# An antibody Fv against the Vibrio pilot lipoprotein GspS-beta

The binder covered a surface of helices, strands and loops on GspS-beta, a type II secretion system pilot lipoprotein from an unclassified Vibrio. Aliphatic side chains and tyrosines made up much of this surface, alongside polar residues such as glutamate and histidine.

Target sequence: MTSLTRYTLLSLIAVFLFGCSGNTDKQRQIEAIAQHRATTLSNSLPIEHGPLTIMQAKAVGNSVQLMMIYNGEAASSAQQLLEGSIRYYCNNSEVKANLVHGVIYNIKLRSPRGKLLAERVITENSCAKKAE

Starting Fv: VH: QVQLVQSGAEVKKPGSSVKVSCKASGGTFGVYFISWVRQAPGQGLEYLGWILYIIDDAKYNEKFKGRVTITADKSTSTAYMELSSLRSEDTAVYYCARIDLFLLTATLFDYWGQGTMVTVSS VL: DVVMTQSPLSLPVTLGQPASISCRSSQSLVSKFGNTQLYWFQQRPGQSPRRLIYKASNRDSGVPDRFSGSGSGTDFTLKISRVEAEDVGVYYCMQSIQQSTTFGQGTKLEIK

Backbone model:
Amino acid sequence: MTSLTRYTLLSLIAVFLFGCSGNTDKQRQIEAIAQHRATTLSNSLPIEHGPLTIMQAKAVGNSVQLMMIYNGEAASSAQQLLEGSIRYYCNNSEVKANLVHGVIYNIKLRSPRGKLLAERVITENSCAKKAE
Amino acid sequence: QVQLVQSGAEVKKPGSSVKVSCKASGGTFGVYFISWVRQAPGQGLEYLGWILYIIDDAKYNEKFKGRVTITADKSTSTAYMELSSLRSEDTAVYYCARIDLFLLTATLFDYWGQGTMVTVSS
Amino acid sequence: DVVMTQSPLSLPVTLGQPASISCRSSQSLVSKFGNTQLYWFQQRPGQSPRRLIYKASNRDSGVPDRFSGSGSGTDFTLKISRVEAEDVGVYYCMQSIQQSTTFGQGTKLEIK
Repeated sequence: MTSLTRYTLLSLIAVFLFGCSGNTDKQRQIEAIAQHRATTLSNSLPIEHGPLTIMQAKAVGNSVQLMMIYNGEAASSAQQLLEGSIRYYCNNSEVKANLVHGVIYNIKLRSPRGKLLAERVITENSCAKKAE
Repeated sequence: QVQLVQSGAEVKKPGSSVKVSCKASGGTFGVYFISWVRQAPGQGLEYLGWILYIIDDAKYNEKFKGRVTITADKSTSTAYMELSSLRSEDTAVYYCARIDLFLLTATLFDYWGQGTMVTVSS
Repeated sequence: DVVMTQSPLSLPVTLGQPASISCRSSQSLVSKFGNTQLYWFQQRPGQSPRRLIYKASNRDSGVPDRFSGSGSGTDFTLKISRVEAEDVGVYYCMQSIQQSTTFGQGTKLEIK
């Protein structure tokens, strides 16, 4: 009883540990894609256009994080701008390819003084919903 | 992939107005900014203004203050430039341009419409 | 208003030789974020304009590396290291500081 039970329990633990190995390799690949994207974008930053400045791009895990400054007249415009833009992100072929690979995008719009005005996480699933 | 297609040439009388359209072909209007630029025959480029169309925020060159209006129709992916109180000096080719700022691409391109000739004559 | 002044206005060049176009602004084009808001455009005969250079010195995608931009503050230069026949056209500098936009007068590049 006791030795068979220990042997069975060790088997189950080993199976779970080895099963996670394949997910870890895929996760590492996704993080490498995110890092490459963030580095490529960072080479052109900052970029200013009208009331928008794209200040920073960095990778955090599987996420490409973008920090932008919005210097428009009303804070509610930043959220409207970000939400209204989602379908165009989702229809961009480069972004779609990265989303399909498991990369996500996190876009933060801040005021010039640093207040967070709007934030949106973009995933493959959230793009399917935004087709509405 | 995206092309900007402008409305056709127009002949106008002094004192009237003109409205030029600019449509993103291919079904995607994925820009923050549509800019309008004109070029009189044999002359250089002159900036009119831009619209951040998603929030209907427009800015204008002060030279044209009160005469130019830039708008957009999101349902048709079309931007418009209207110039009023036309004079012979407004005879020019009018261009729309889209600047692909969107954040998440590795490439920075501008896209220009083919131009719209507006002739103002009596 | 920011005034943009180009020189020369006419630039005849022999094929294969370098070309240089100057642009001067009436005020600094360095933004509060440290960006130089200076752009170069090319307009080939009968065509719409095309951006070549953004932020004074960065080439747009697909622009040949014989084009280079330099300068800071108020004085800027566009260089073509070896002029080719397809480079014929008018070149414009443009400023975009503080949501204001103006073009230079243009420089017409011709093959002599």

All structures and outcomes described here were predicted by computation at the binding interface, and none was measured. Binder residues are marked HC (heavy chain) or LC (light chain), and unmarked residues belong to the target. Numbering is sequential along each chain. Each variant was made from, and compared with, the best design so far, called the reference.

## The target segment from E48 to P51

The first edit, HC I99T, replaced a CDR-H3 isoleucine that rested against H49. Under this edit, the predicted interface became weaker, and the starting design remained the reference. Threonine still met H49, and HC D100 gained a hydrogen bond to Y88. The smaller, more polar side chain probably covered the histidine ring less well.

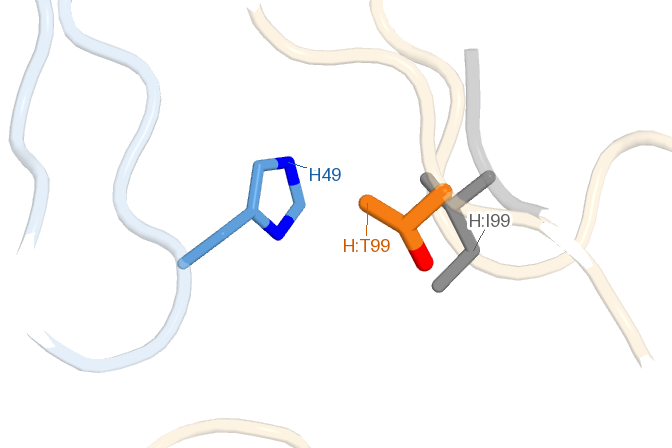
HC I99T beside target H49, with the old side chain gray, the new one orange and the target blue. Throughout, dashed lines are the polar contacts of just the one model drawn; the text counts only contacts that most of the models share.

LC S31I changed a CDR-L1 serine that hydrogen-bonded to E48. Set against the reference, this variant was predicted to be a far weaker binder and was dropped. Isoleucine touched E48 without bonding to it, and LC N35 lost its own hydrogen bond to that glutamate. New bonds elsewhere apparently could not compensate for depriving a carboxylate of polar partners.

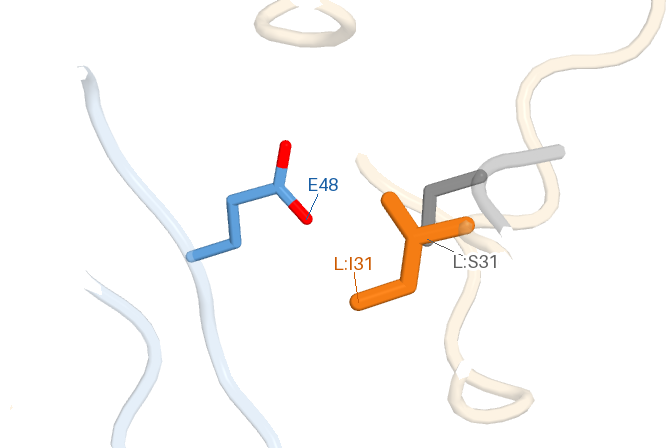
LC S31I beside target E48.

HC W50H replaced a CDR-H2 tryptophan lying over G50 and P51. Relative to the reference, the variant was expected to bind far worse and was discarded. It could not be placed reliably on the target, so its contacts were unknown. Histidine may have been too small to replace the broad indole face against this loop.

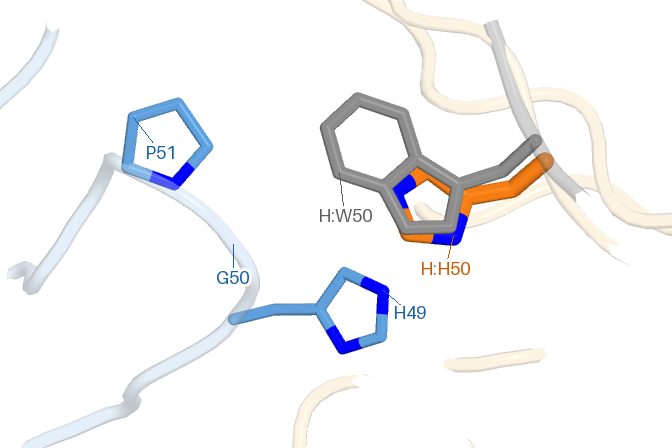
HC W50H with target H49, G50 and P51.

## The helix bearing L81 and Y88

HC Y32T/L52G altered a CDR-H1 tyrosine with no consistent target contact and a CDR-H2 leucine that leaned on L81. For the binder carrying both edits, modelled association was strongly disfavored, and neither was kept. No dependable binding arrangement emerged. Losing the leucine's nonpolar contact was a plausible cause, but the two effects could not be separated.

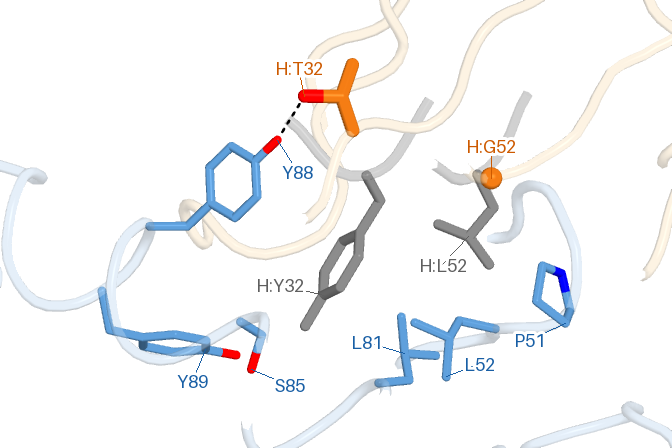
HC Y32T/L52G with target P51, L52, L81, S85, Y88 and Y89.

HC F102K exchanged a CDR-H3 phenylalanine that lay against S85 and Y89. With this edit applied, predicted binding was enhanced, and the variant became the reference. Lysine lay along Y88 and hydrogen-bonded to it, while HC D57 gained a bond to Y70 and HC L104 lost contact with L66. A flexible chain with a polar tip may have suited this helix better, although the shifts elsewhere could also have contributed.

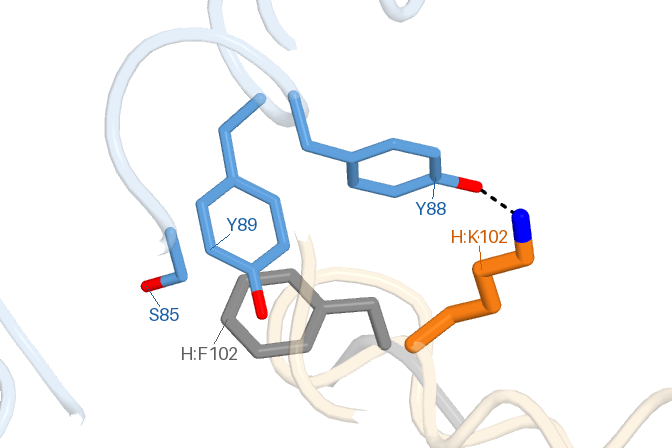
HC F102K with target S85, Y88 and Y89.

## The strands and the nonpolar patch beside them

LC N35S shortened a CDR-L1 asparagine that hydrogen-bonded to E48 and the backbone of P46. The binder's computed grip stayed about as it was, and the reference was retained. Serine only grazed those residues, and the bond from HC K102 to Y88 disappeared. A new backbone bond between HC G30 and G84 may have compensated, or the lost bonds may have contributed little.

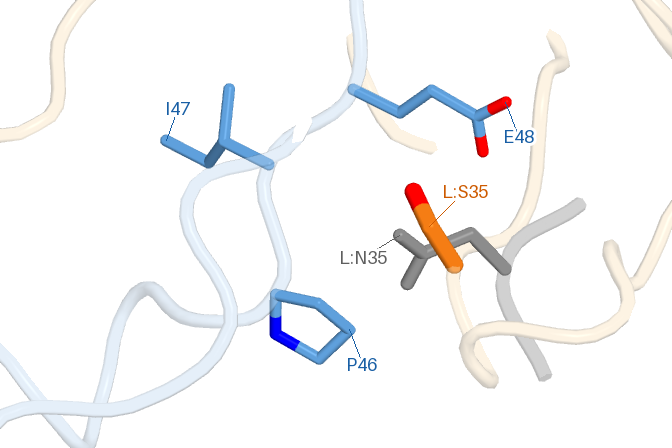
LC N35S with target P46, I47 and E48.

HC L103Y/LC F33D changed both chains. The leucine had touched I54, M68 and Y89, with a backbone hydrogen bond to Y89, while the phenylalanine had covered E48, T53 and M55. Under these edits, the predicted interface became far weaker, and the pair was rejected. The complex had no trustworthy geometry. Tyrosine might have crowded the nonpolar patch, or aspartate might have repelled E48, but neither edit was tested alone.

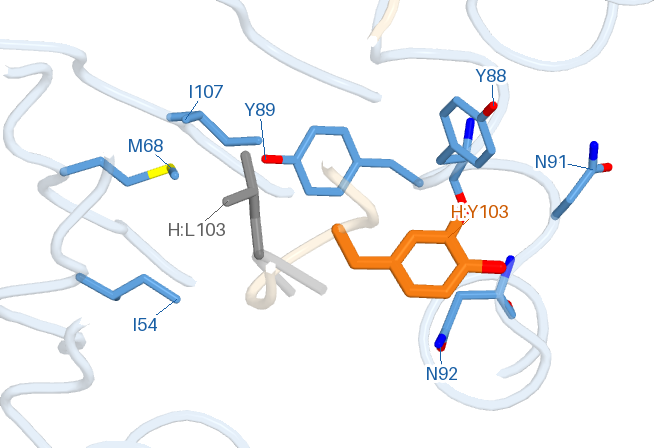
HC L103Y with target residues including I54, M68, Y89 and I107.

HC L52W enlarged the CDR-H2 leucine, which by now touched target L52 as well as L81. Set against the reference, the variant was a far weaker binder in the prediction and was not kept. Tryptophan reached further, to H49, G50 and P51, but HC F33 lost P51 and target L52, and HC V31 lost L81. The large ring probably won its contacts by displacing well-fitted neighbors.

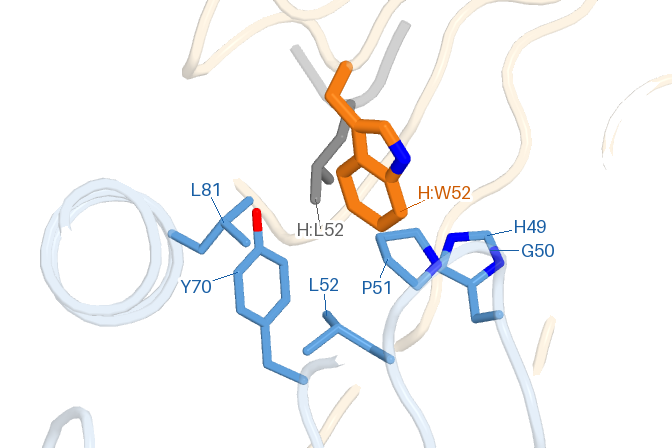
HC L52W with target H49, G50, P51, L52, Y70 and L81.

HC L103I substituted an isomer for the CDR-H3 leucine that met I54, M68 and Y89. Relative to the reference, the variant was expected to bind better, and it was carried forward. Isoleucine kept I54 and M68 and reached I107, giving up the contact and backbone bond with Y89 in this model. Branching nearer the backbone seemingly fitted the same nonpolar volume more closely to the strands.

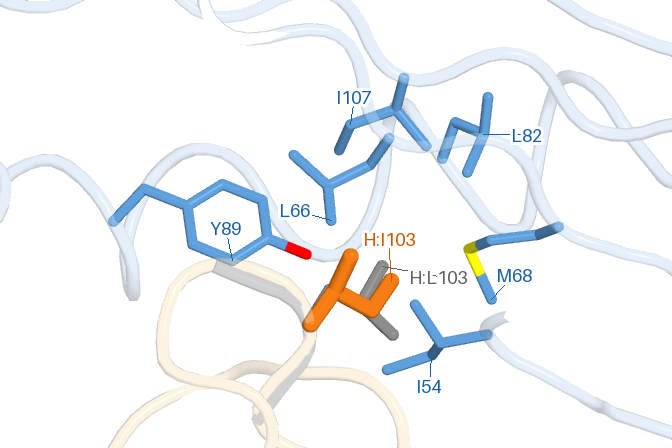
HC L103I with target I54, L66, M68, L82, Y89 and I107.

## The rim around N92 and V95, and CDR-L1

HC T105I/LC F33S replaced a CDR-H3 threonine that only brushed L41, N92, E94 and V95, together with the phenylalanine spanning E48, T53, M55 and I69. For this binder, computed association was strongly disfavored, and the reference stood. Its placement on the target was uncertain. Both variants that removed the LC F33 ring fared badly, which suggested that it mattered, although each carried a second edit.

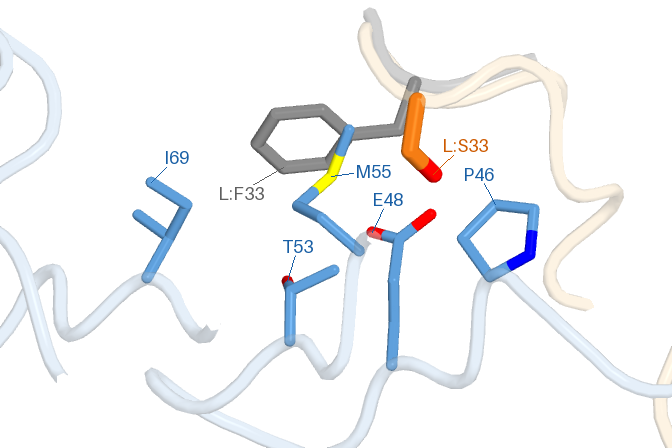
LC F33S, laid onto the earlier design's pose, with target P46, E48, T53, M55 and I69.

HC T105F/LC V30L changed the same lightly engaged threonine and a CDR-L1 valine with no lasting target contact. With both edits applied, predicted binding was enhanced, and this variant became the reference. Phenylalanine settled against Y89, N92 and V95, whereas LC L30 still made no steady contact. The ring may have filled a loosely covered spot, but an indirect contribution from the leucine could not be excluded.

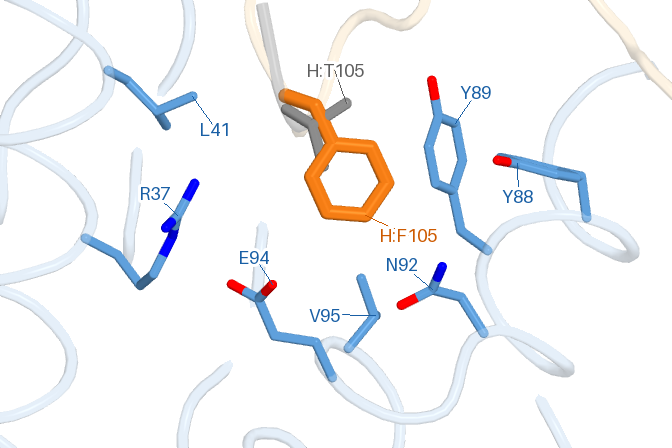
HC T105F with target residues including L41, Y89, N92, E94 and V95.

## CDR-L3 and the contact with target L52 and I54

LC T101W altered a CDR-L3 threonine that had no regular contact with the target. The binder's modelled grip was thereby greatly loosened, and the edit was dropped. No reliable complex was obtained, so contacts did not explain the result. The bulky ring may have disturbed packing within the Fv.

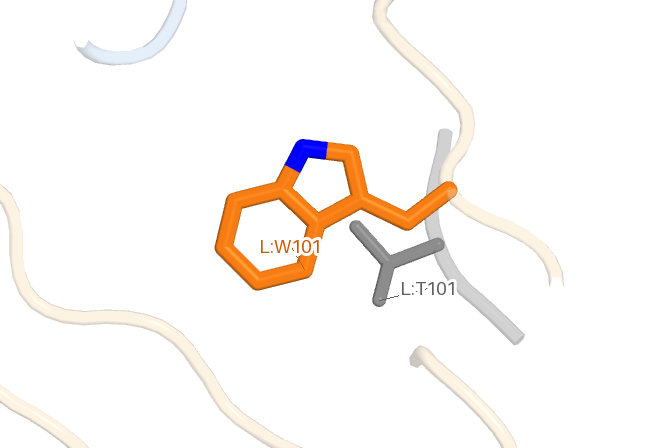
LC T101W, with no target residue close enough to be drawn.

HC L101F/LC T101W combined that same light-chain edit with the enlargement of a CDR-H3 leucine seated on target L52 and I54. Under the pair, the predicted interface became far weaker, and the reference was unchanged. The binding geometry was again unresolved. Because LC T101W alone had been very damaging, the variant said little about phenylalanine at HC position 101.

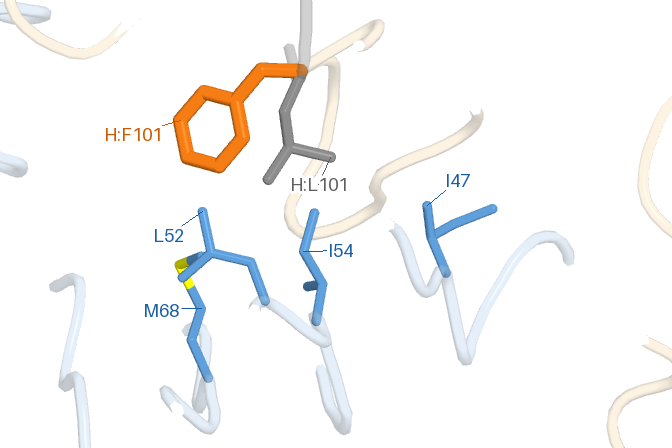
HC L101F, laid onto the earlier design's pose, with target I47, L52, I54 and M68.

## The edge near G84

HC F29G removed a CDR-H1 ring that only skimmed G84 and Y88. Set against the reference, the variant was predicted to be a roughly equivalent binder and was not adopted. Glycine remained just as marginal, suggesting that this position contributed little. The bond from HC K102 to Y88 was again lost without evident cost, so it was probably not the whole reason for the lysine's benefit.

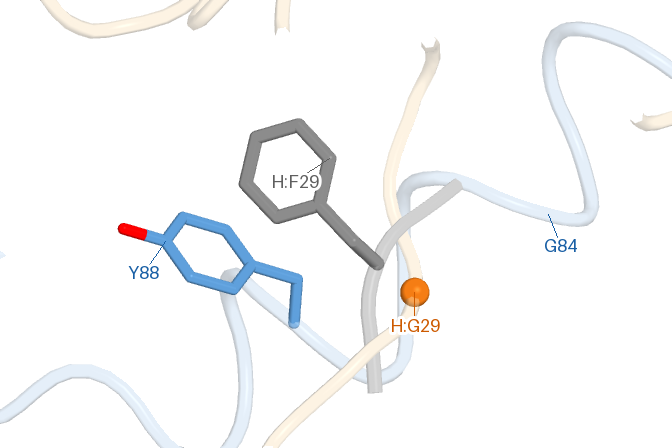
HC F29G with target G84 and Y88.

## The interface as a whole

The best design carried HC F102K/L103I/T105F and LC V30L. It was predicted to bind far better than the starting Fv, and its interface was modelled with confidence.

Final Fv: VH: QVQLVQSGAEVKKPGSSVKVSCKASGGTFGVYFISWVRQAPGQGLEYLGWILYIIDDAKYNEKFKGRVTITADKSTSTAYMELSSLRSEDTAVYYCARIDLKILFATLFDYWGQGTMVTVSS VL: DVVMTQSPLSLPVTLGQPASISCRSSQSLLSKFGNTQLYWFQQRPGQSPRRLIYKASNRDSGVPDRFSGSGSGTDFTLKISRVEAEDVGVYYCMQSIQQSTTFGQGTKLEIK

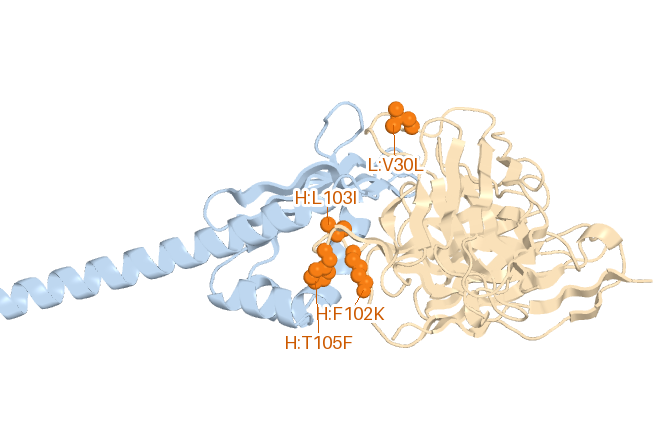
The final complex, with the target pale blue, the binder pale orange and the side chains that differ from the start as orange spheres.

The predictions favored a largely nonpolar CDR-H3, with HC L101 and HC I103 on the strands around I54, and HC L104 against Y89 and V95. Isoleucine was preferred to leucine at HC 103, and lysine to phenylalanine at HC 102, beside Y88. Phenylalanine at HC 105 was favored in combination with LC V30L. Elsewhere, the predictions favored keeping isoleucine at HC 99 against H49, tryptophan at HC 50 over P51, a medium-sized leucine at HC 52 against L81, and a small hydrogen-bond donor at LC 31 for E48. The case for an aromatic ring at LC 33 was suggestive only.

Smaller side chains were tolerated at HC 29 and LC 35. The changes to avoid, as predicted, were a nonpolar replacement for LC S31, smaller polar residues at HC 50 and HC 99, and the bulk of tryptophan at HC 52 or LC 101.